Reading an antibody interface with 6-carboxy-5,6,7,8-tetrahydropterin synthase

The surface that this antibody covers on 6-carboxy-5,6,7,8-tetrahydropterin synthase is built around helices, with loops and strands at their margins, and is rich in arginine and glutamate. The binder is an Fv, the paired variable domains of a heavy and a light chain. Every structure here, and every judgment that a swap raises, lowers or preserves binding, is computed rather than measured.

The target sequence is: MFRVVQEISFCYGHRLLNYTGKCQHLHGHNARALVTLEAESLDDRGMVIDFGDIKRSLQTWIDEQIDHRMLLCRDDPALPVLKDLGEPVFEMDSNPTAENIARLIFEEAERRGLPVVEVVLWETPRSSATYRRRP

The starting antibody is: VH: EVQLQQSGPELVKPGASVKVSCKASGYTFTNNNIYWVKQSHGKSLEWIGYIAPNRGSASYNQKFKGKATLTVDKSSSTAFMHLNSLTSEDSAVYYCARELSPIVLAFAYWGQGTSVTVSS VL: DIVLTQSPASLAVSLGQRATISCKASQSVTAGKSKYLNWYQQKPGQPPKLLIYAASNLASAIPARFSGSGSGTDFTLNIHPVQEEDAATYYCQQSYQLPDTFGGGTKLEIK

Folding the sequences together gives this model.
Amino acid sequence: MFRVVQEISFCYGHRLLNYTGKCQHLHGHNARALVTLEAESLDDRGMVIDFGDIKRSLQTWIDEQIDHRMLLCRDDPALPVLKDLGEPVFEMDSNPTAENIARLIFEEAERRGLPVVEVVLWETPRSSATYRRRP
Amino acid sequence: EVQLQQSGPELVKPGASVKVSCKASGYTFTNNNIYWVKQSHGKSLEWIGYIAPNRGSASYNQKFKGKATLTVDKSSSTAFMHLNSLTSEDSAVYYCARELSPIVLAFAYWGQGTSVTVSS
Amino acid sequence: DIVLTQSPASLAVSLGQRATISCKASQSVTAGKSKYLNWYQQKPGQPPKLLIYAASNLASAIPARFSGSGSGTDFTLNIHPVQEEDAATYYCQQSYQLPDTFGGGTKLEIK
Repeated sequence: MFRVVQEISFCYGHRLLNYTGKCQHLHGHNARALVTLEAESLDDRGMVIDFGDIKRSLQTWIDEQIDHRMLLCRDDPALPVLKDLGEPVFEMDSNPTAENIARLIFEEAERRGLPVVEVVLWETPRSSATYRRRP
Repeated sequence: EVQLQQSGPELVKPGASVKVSCKASGYTFTNNNIYWVKQSHGKSLEWIGYIAPNRGSASYNQKFKGKATLTVDKSSSTAFMHLNSLTSEDSAVYYCARELSPIVLAFAYWGQGTSVTVSS
Repeated sequence: DIVLTQSPASLAVSLGQRATISCKASQSVTAGKSKYLNWYQQKPGQPPKLLIYAASNLASAIPARFSGSGSGTDFTLNIHPVQEEDAATYYCQQSYQLPDTFGGGTKLEIK
């Protein structure tokens, strides 16, 4: 079993619906996603995957769709207001918690053919959420 | 060259289960995900989910969680969709599909479809 | 989920004329230069066939009379000149965000 971890940094804004406390208000994070890939065997270059391939595929998606974006639940009443201002948003079917963002990144990596086993999202330097799926 | 060959039509009673197969050929089976799509008569297409063959890891449209279970057999290059607790609303043609490439994410390759008819 | 609304639901076009099919998304399905909107043709008894990927790129072996355009939330499939074999149902599909979703379809008939 071979394993590699790739870190991808980005920032986002968000808020959580139906929550009390500071997260109910729009705010932002400098986040780090730790993407873990595994394989039973190496490719013809001796790698689980070329780190450049990870950067191009998943990094491009992060850069284009969630980096510097407001991540909001689709039912958030702030959506039309922010869209009217011309602000870039990313709409989610669920609250944009660190857990759900980690899952979003995991599933996007997986559908792009990456052998992802886990995503850890550090939302702050001391707070993270993990999404993993075992077969 | 790339081919997805599905199992034949199924006629079943309410409450039963079915297992639809999708045999892949013409490429390395573990290099691409297999997607499943439902088409009810006279209706549009609904995305059910996908399975990543290398790890057997599946992801589902929430609408189909609990209804569909996706598996693979790597040794036979075959993907399977198991539908449980069938009702008349599950009567449809079910397709397996593969994307053109992981970057493009468009369904270029389709199985011929498997008709599932649920009748009392 | 991203809702795709196609219009018209059906249309009849004379041989040799132009057919124009619209797909509107409930949110943008573009990011940067990437456009996550695909078009399929489906004839009765057959699986869908990929026509256009990434809004405007012809799939392999698709005739140049098919073209796609658009960005953001608004996309268009054009067929010109329309031929007999183009009688089919056409679907748009987005791959911007899971779950992938399809439009309701547009049935094209030849007068």

Numbering runs sequentially along each chain, and antibody residues are labelled heavy or light. At the start, heavy N33, Y35 and Y50 gather around target E110 and R111, and light D100 forms a salt bridge with that arginine. The third heavy loop, CDR-H3, rests on target R112, while the first light loop, CDR-L1, meets target E64 and Q65. Each mutant is built from and compared with the incumbent, the best design so far.

The first mutant swaps A to R at light position 31, in CDR-L1. Our model estimates that this greatly diminishes binding. The alanine lies against target E64 and Q65, so an arginine might seem well placed to pair with the glutamate, yet the mutant cannot be positioned reliably on the target. A plausible inference is that a long side chain disturbs the close approach of this loop.

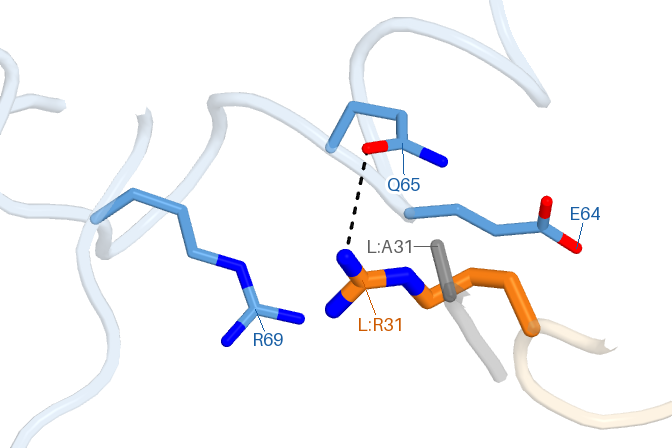
The A to R swap at light position 31 near target E64, Q65 and R69, with the old side chain gray, the new one orange and target residues blue. In every panel, a dashed line is a polar contact in that particular model; the text follows the consensus of the predictions, so the two can differ.

When Q to E at light position 97, in CDR-L3, is modeled, the complex is stabilized. The glutamine hydrogen-bonds to target R74 and the backbone of target E91, and leans on target F90. Glutamate trades these for a salt bridge with target R74, suggesting that a matching charge on a similar shape is worth more here. Elsewhere, heavy K74 pairs with target E40 and heavy P102 gains contacts with target R112 and L114, while CDR-H2 loses hydrogen bonds to target R133. This mutant becomes the incumbent.

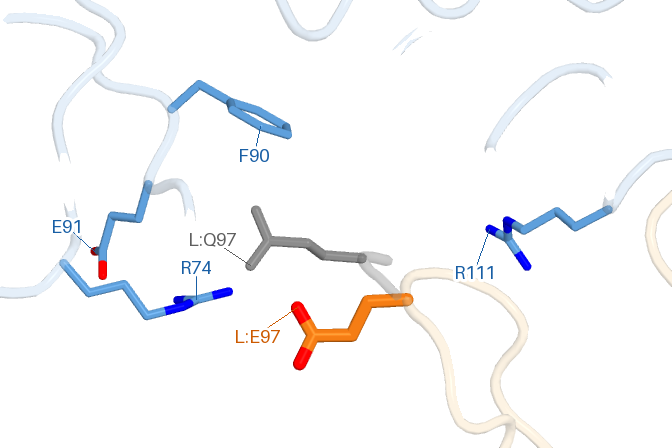
The Q to E swap at light position 97, with target R74, F90, E91 and R111.

With S to D at heavy position 101, in CDR-H3, the binder is predicted to fall far short of the incumbent. The serine only grazes target R112, and the aspartate mutant yields no trustworthy bound arrangement. So faint a contact does not explain so large a loss.

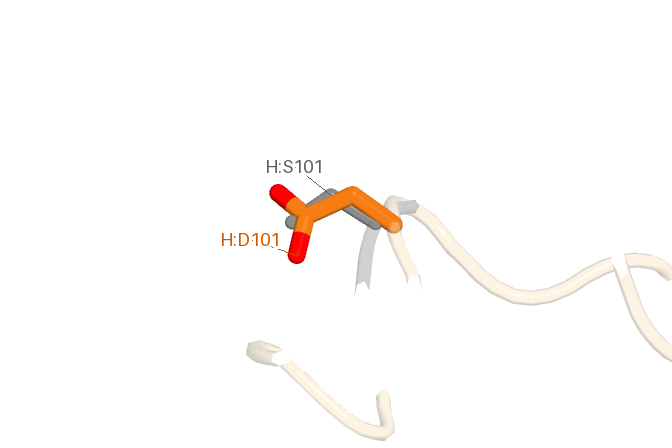
The S to D swap at heavy position 101, laid onto the incumbent's pose, with no target residue near enough to draw.

Our model estimates that Y to L at light position 96, in CDR-L3, leaves binding about the same. The tyrosine rests against target Q65 and hydrogen-bonds to it. Leucine gives this up but keeps the backbone hydrogen bond to target R111, and heavy N33 picks up contact with target G113. The ring appears dispensable, but a tie leaves the incumbent in place.

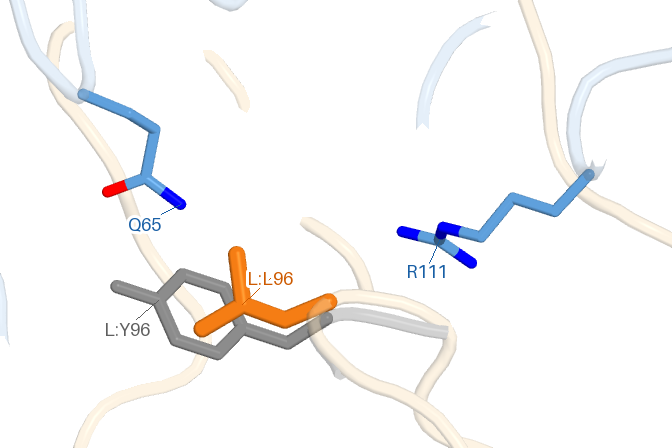
The Y to L swap at light position 96, with target Q65 and R111.

When L to F at heavy position 105, in CDR-H3, is modeled, the complex is severely destabilized. The leucine lies against target R111 and R112, a reminder that arginine offers a greasy stalk as well as a charged tip. With phenylalanine, no convincing complex emerges, perhaps because the broad, rigid ring does not fit the same space.

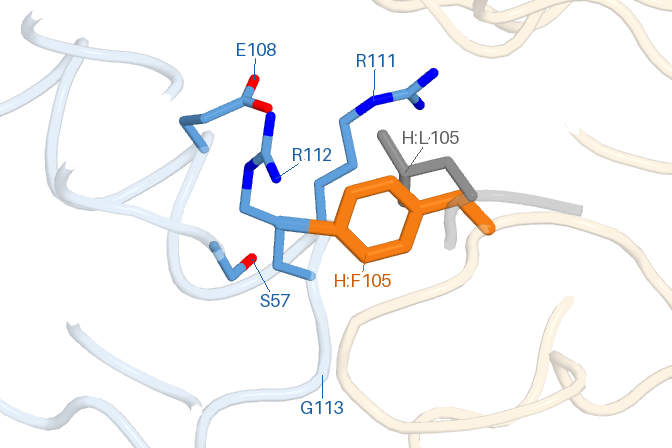
The L to F swap at heavy position 105, with target S57, E108, R111, R112 and G113.

With I to E at heavy position 103, also in CDR-H3, the binder is expected to underperform the incumbent by a wide margin. The isoleucine touches target D53 and R56, so a glutamate would face both a like and an opposite charge. The mutant's placement is too uncertain for contacts to explain the result.

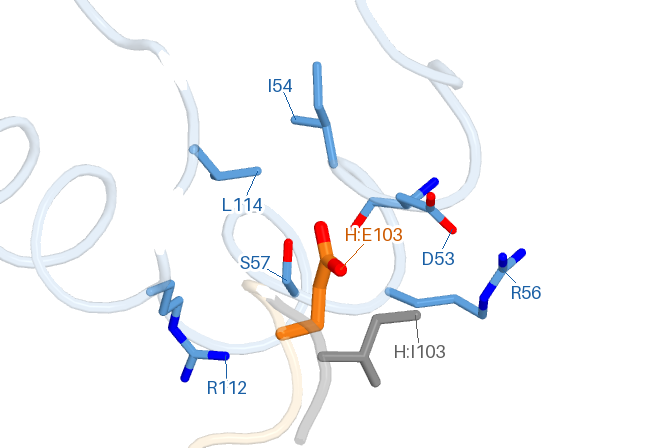
The I to E swap at heavy position 103, laid onto the incumbent's pose, with target D53, R56, S57 and R112.

Our model estimates that A to R at heavy position 52, in CDR-H2, diminishes binding. The alanine scarcely reaches target E110, whereas arginine forms a salt bridge with it and hydrogen-bonds to the backbone of target V116. However, heavy S57 loses its own hydrogen bond to target E110. The new contacts may not repay the cost of displacing a neighbor and confining a long, charged side chain.

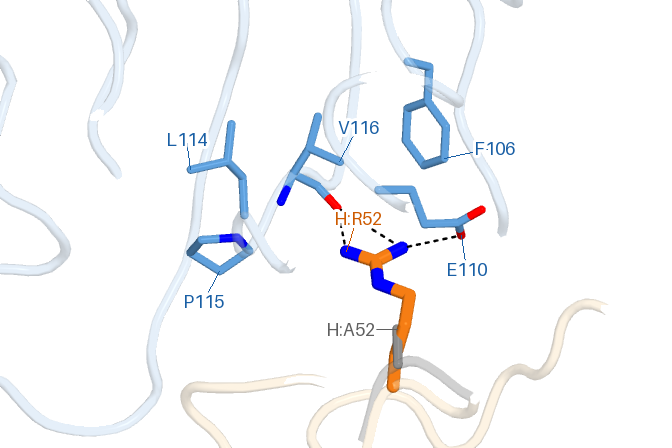
The A to R swap at heavy position 52, with target F106, E110, L114, P115 and V116.

When S to T at heavy position 101 is modeled, the complex is strongly destabilized. The serine's glancing touch on target R112 gives way to no lasting contact, which again explains little. Since aspartate and threonine both fare badly, the small serine may matter to the shape of CDR-H3 itself.

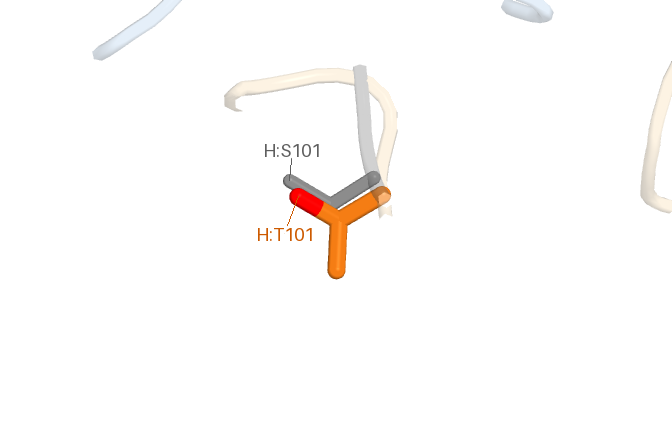
The S to T swap at heavy position 101, with no target residue near enough to draw.

With E to L at heavy position 99, at the base of CDR-H3, the binder is predicted to outbind the incumbent. The glutamate only skims target R112 and G113, forming no salt bridge, while leucine settles against that arginine. Nonpolar packing probably serves better than an unpaired charge. The gain comes even though heavy K74 parts from target E40, heavy L105 from target R111, and light Y36 from target R112. The swap is carried forward.

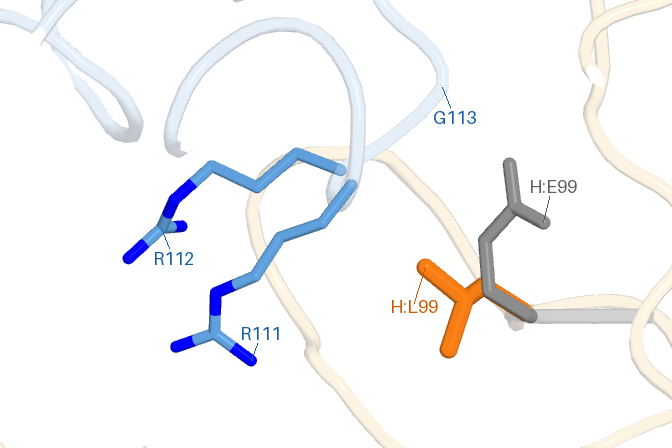
The E to L swap at heavy position 99, with target R111, R112 and G113.

The next mutant combines Y to W at heavy position 35, in CDR-H1, with S to W at heavy position 57, in CDR-H2. Our model estimates that the pair boosts binding. Heavy W35 lies against target R111, where tyrosine hydrogen-bonds to the backbone. Heavy W57 gives up the serine's hydrogen bond to target E110 and extends its packing from target R133 onto F106 and V117, nonpolar partners that suit an indole ring. Heavy N33, N54 and A58 also gain hydrogen bonds. Neither swap can be credited alone, and both enter the incumbent.

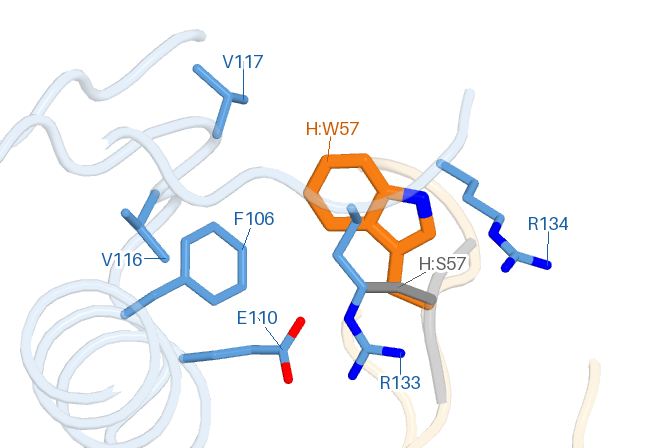
The S to W swap at heavy position 57, with target F106, E110, V117 and R133.

When L to A at heavy position 105 is modeled, the complex is destabilized. Alanine cannot maintain the leucine's contact with target R112, and hydrogen bonds from heavy N54 to target E38 and from light Y96 to target R111 disappear. Taken with the phenylalanine result, this suggests a space that needs filling but is easily overfilled.

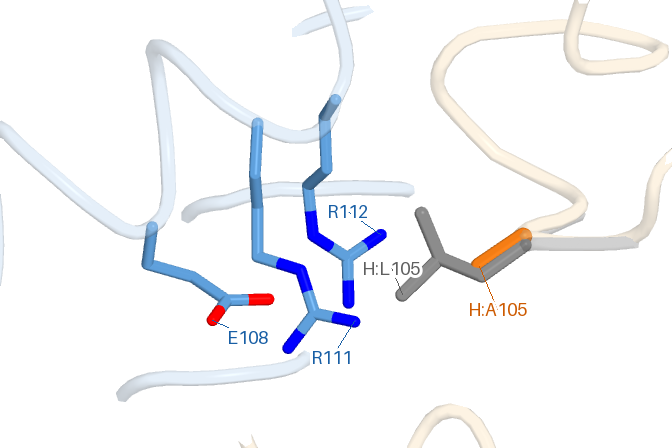
The L to A swap at heavy position 105, with target E108, R111 and R112.

With Y to R at heavy position 50, in CDR-H2, the binder is predicted to trail far behind the incumbent. The tyrosine hydrogen-bonds to target E110 and lies across both it and target R111. Arginine makes a salt bridge with the glutamate but no longer covers target R111. Heavy N54 and A58 lose hydrogen bonds, and light E97 loses its bridge to target R74, which suggests that the ring helps seat the whole antibody.

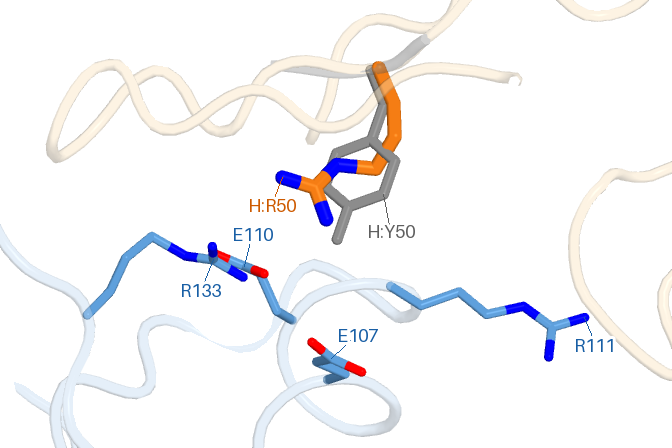
The Y to R swap at heavy position 50, with target E107, E110, R111 and R133.

Our model estimates that D to T at light position 100, in CDR-L3, makes little difference to binding. The aspartate's salt bridge with target R111 vanishes, and threonine makes no persistent contact in its place. That bridge may only just repay the cost of stripping water from its charges. The incumbent keeps the aspartate.

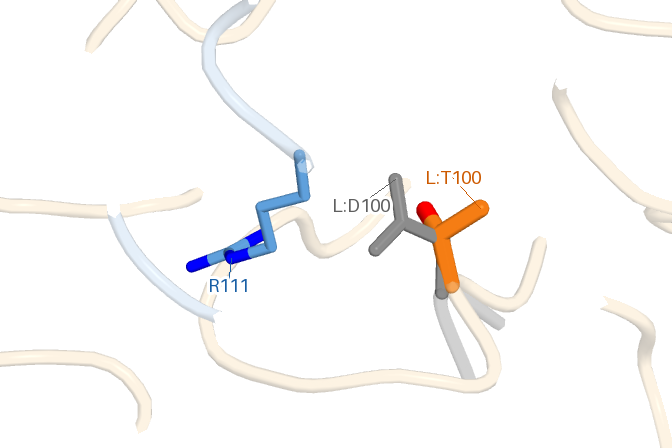
The D to T swap at light position 100, with target R111.

When A to W at light position 31 is modeled, the complex is greatly destabilized. Alanine touches target Q65, while tryptophan also reaches target R69 and P88 and hydrogen-bonds to the backbone of target E64. Meanwhile, light K33 loses its backbone hydrogen bond to target E64, and light Y96 lets go of target Q65. The added bulk seems to pry its neighbors away.

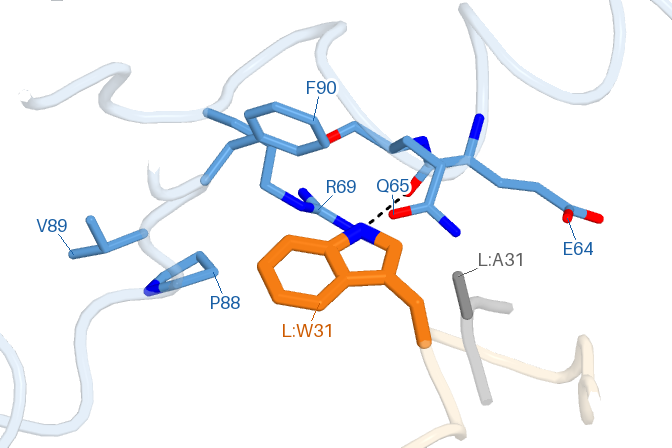
The A to W swap at light position 31, with target E64, Q65, R69 and P88.

With R to W at heavy position 55, in CDR-H2, the binder is expected to roughly match the incumbent. A salt bridge with target E38 is replaced by packing against target E38 and V117, and heavy N54 loses its hydrogen bond to the target backbone. Gains and losses apparently cancel, and the arginine stays.

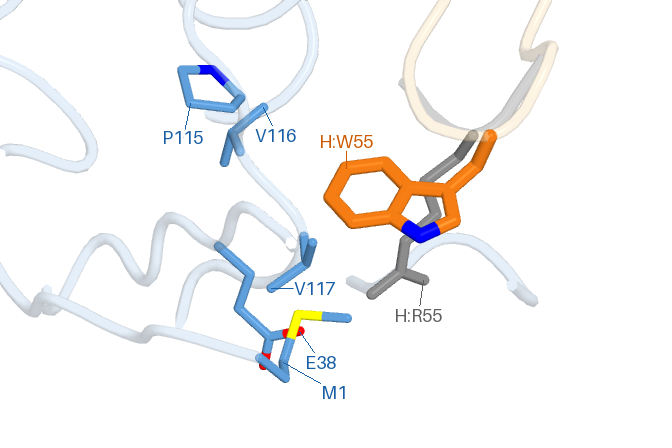
The R to W swap at heavy position 55, with target M1, E38, P115, V116 and V117.

The swap of I to E at heavy position 103 returns, now on an incumbent carrying heavy L99, W35 and W57. Our model estimates that binding is essentially unchanged. Isoleucine rests on target R56; glutamate keeps that contact, adds a salt bridge to it and touches target S57. The swap is not kept, but the contrast with its earlier heavy loss suggests that tolerance here depends on the rest of the antibody.

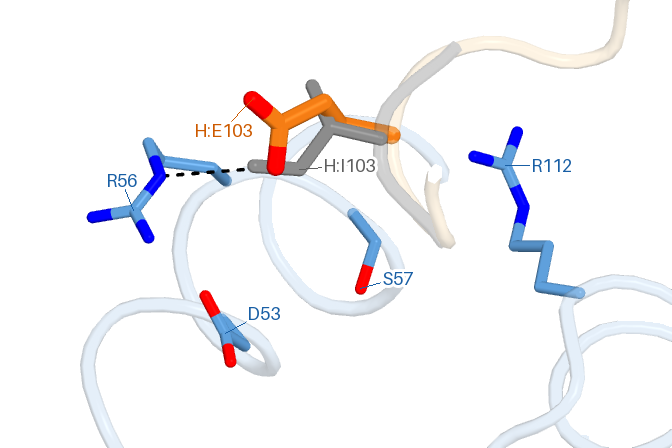
The I to E swap at heavy position 103, with target D53, R56, S57 and R112.

When A to L at light position 31 is modeled, the complex is destabilized. Leucine keeps the alanine's contact with target Q65 and adds target R69, but light K33 and Y96 lose the same contacts as with tryptophan. Charged, aromatic and aliphatic replacements all do worse than alanine, so size is the likeliest common cause.

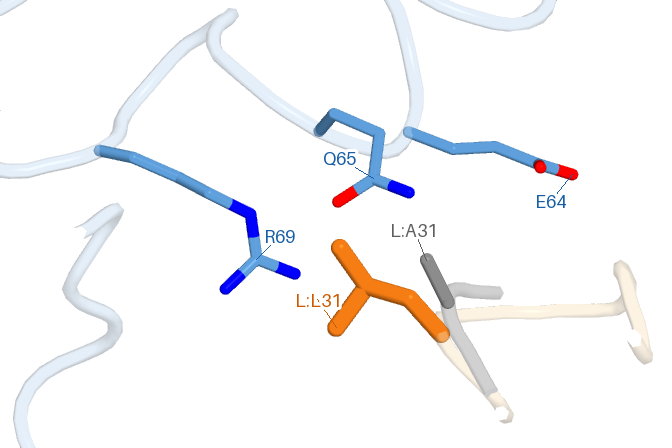
The A to L swap at light position 31, with target E64, Q65 and R69.

The best design overall carries Q to E at light position 97, E to L at heavy position 99, Y to W at heavy position 35 and S to W at heavy position 57. It is predicted to bind far better than the start, and its interface is modeled with confidence.

Its sequence is: VH: EVQLQQSGPELVKPGASVKVSCKASGYTFTNNNIWWVKQSHGKSLEWIGYIAPNRGWASYNQKFKGKATLTVDKSSSTAFMHLNSLTSEDSAVYYCARLLSPIVLAFAYWGQGTSVTVSS VL: DIVLTQSPASLAVSLGQRATISCKASQSVTAGKSKYLNWYQQKPGQPPKLLIYAASNLASAIPARFSGSGSGTDFTLNIHPVQEEDAATYYCQQSYELPDTFGGGTKLEIK

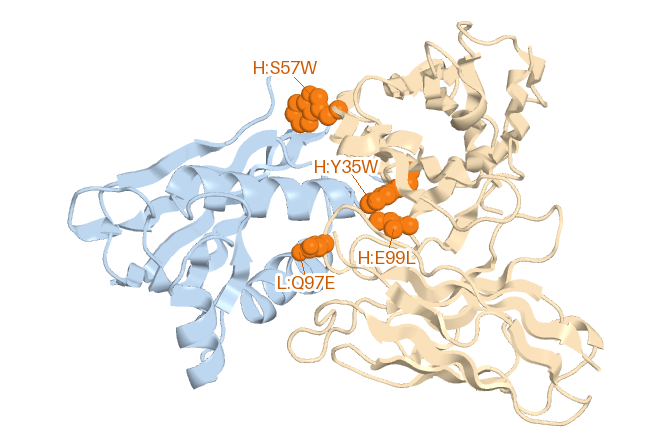
The whole final complex, with the target pale blue, the antibody pale orange and the side chains that differ from the start as orange spheres.

The predictions favor a binder that packs closely around target E110, R111 and R112, using tyrosine at heavy position 50 and leucines at heavy positions 99 and 105. They also favor glutamate at light position 97, facing target R74, and tryptophans at heavy positions 35 and 57, tested only together, covering target R111 and the patch around target F106 and V117. Light positions 96 and 100 and heavy position 55 each tolerate the alternative tried, while heavy position 103 accepts glutamate only in the later background.

The same predictions argue for keeping alanine at light position 31 and serine at heavy position 101, and against either enlarging or trimming heavy L105. They also discourage arginine at heavy positions 50 and 52, even though it pairs with target E110. On this highly charged surface, a new salt bridge is expected to help only when the side chain also fits among its neighbors.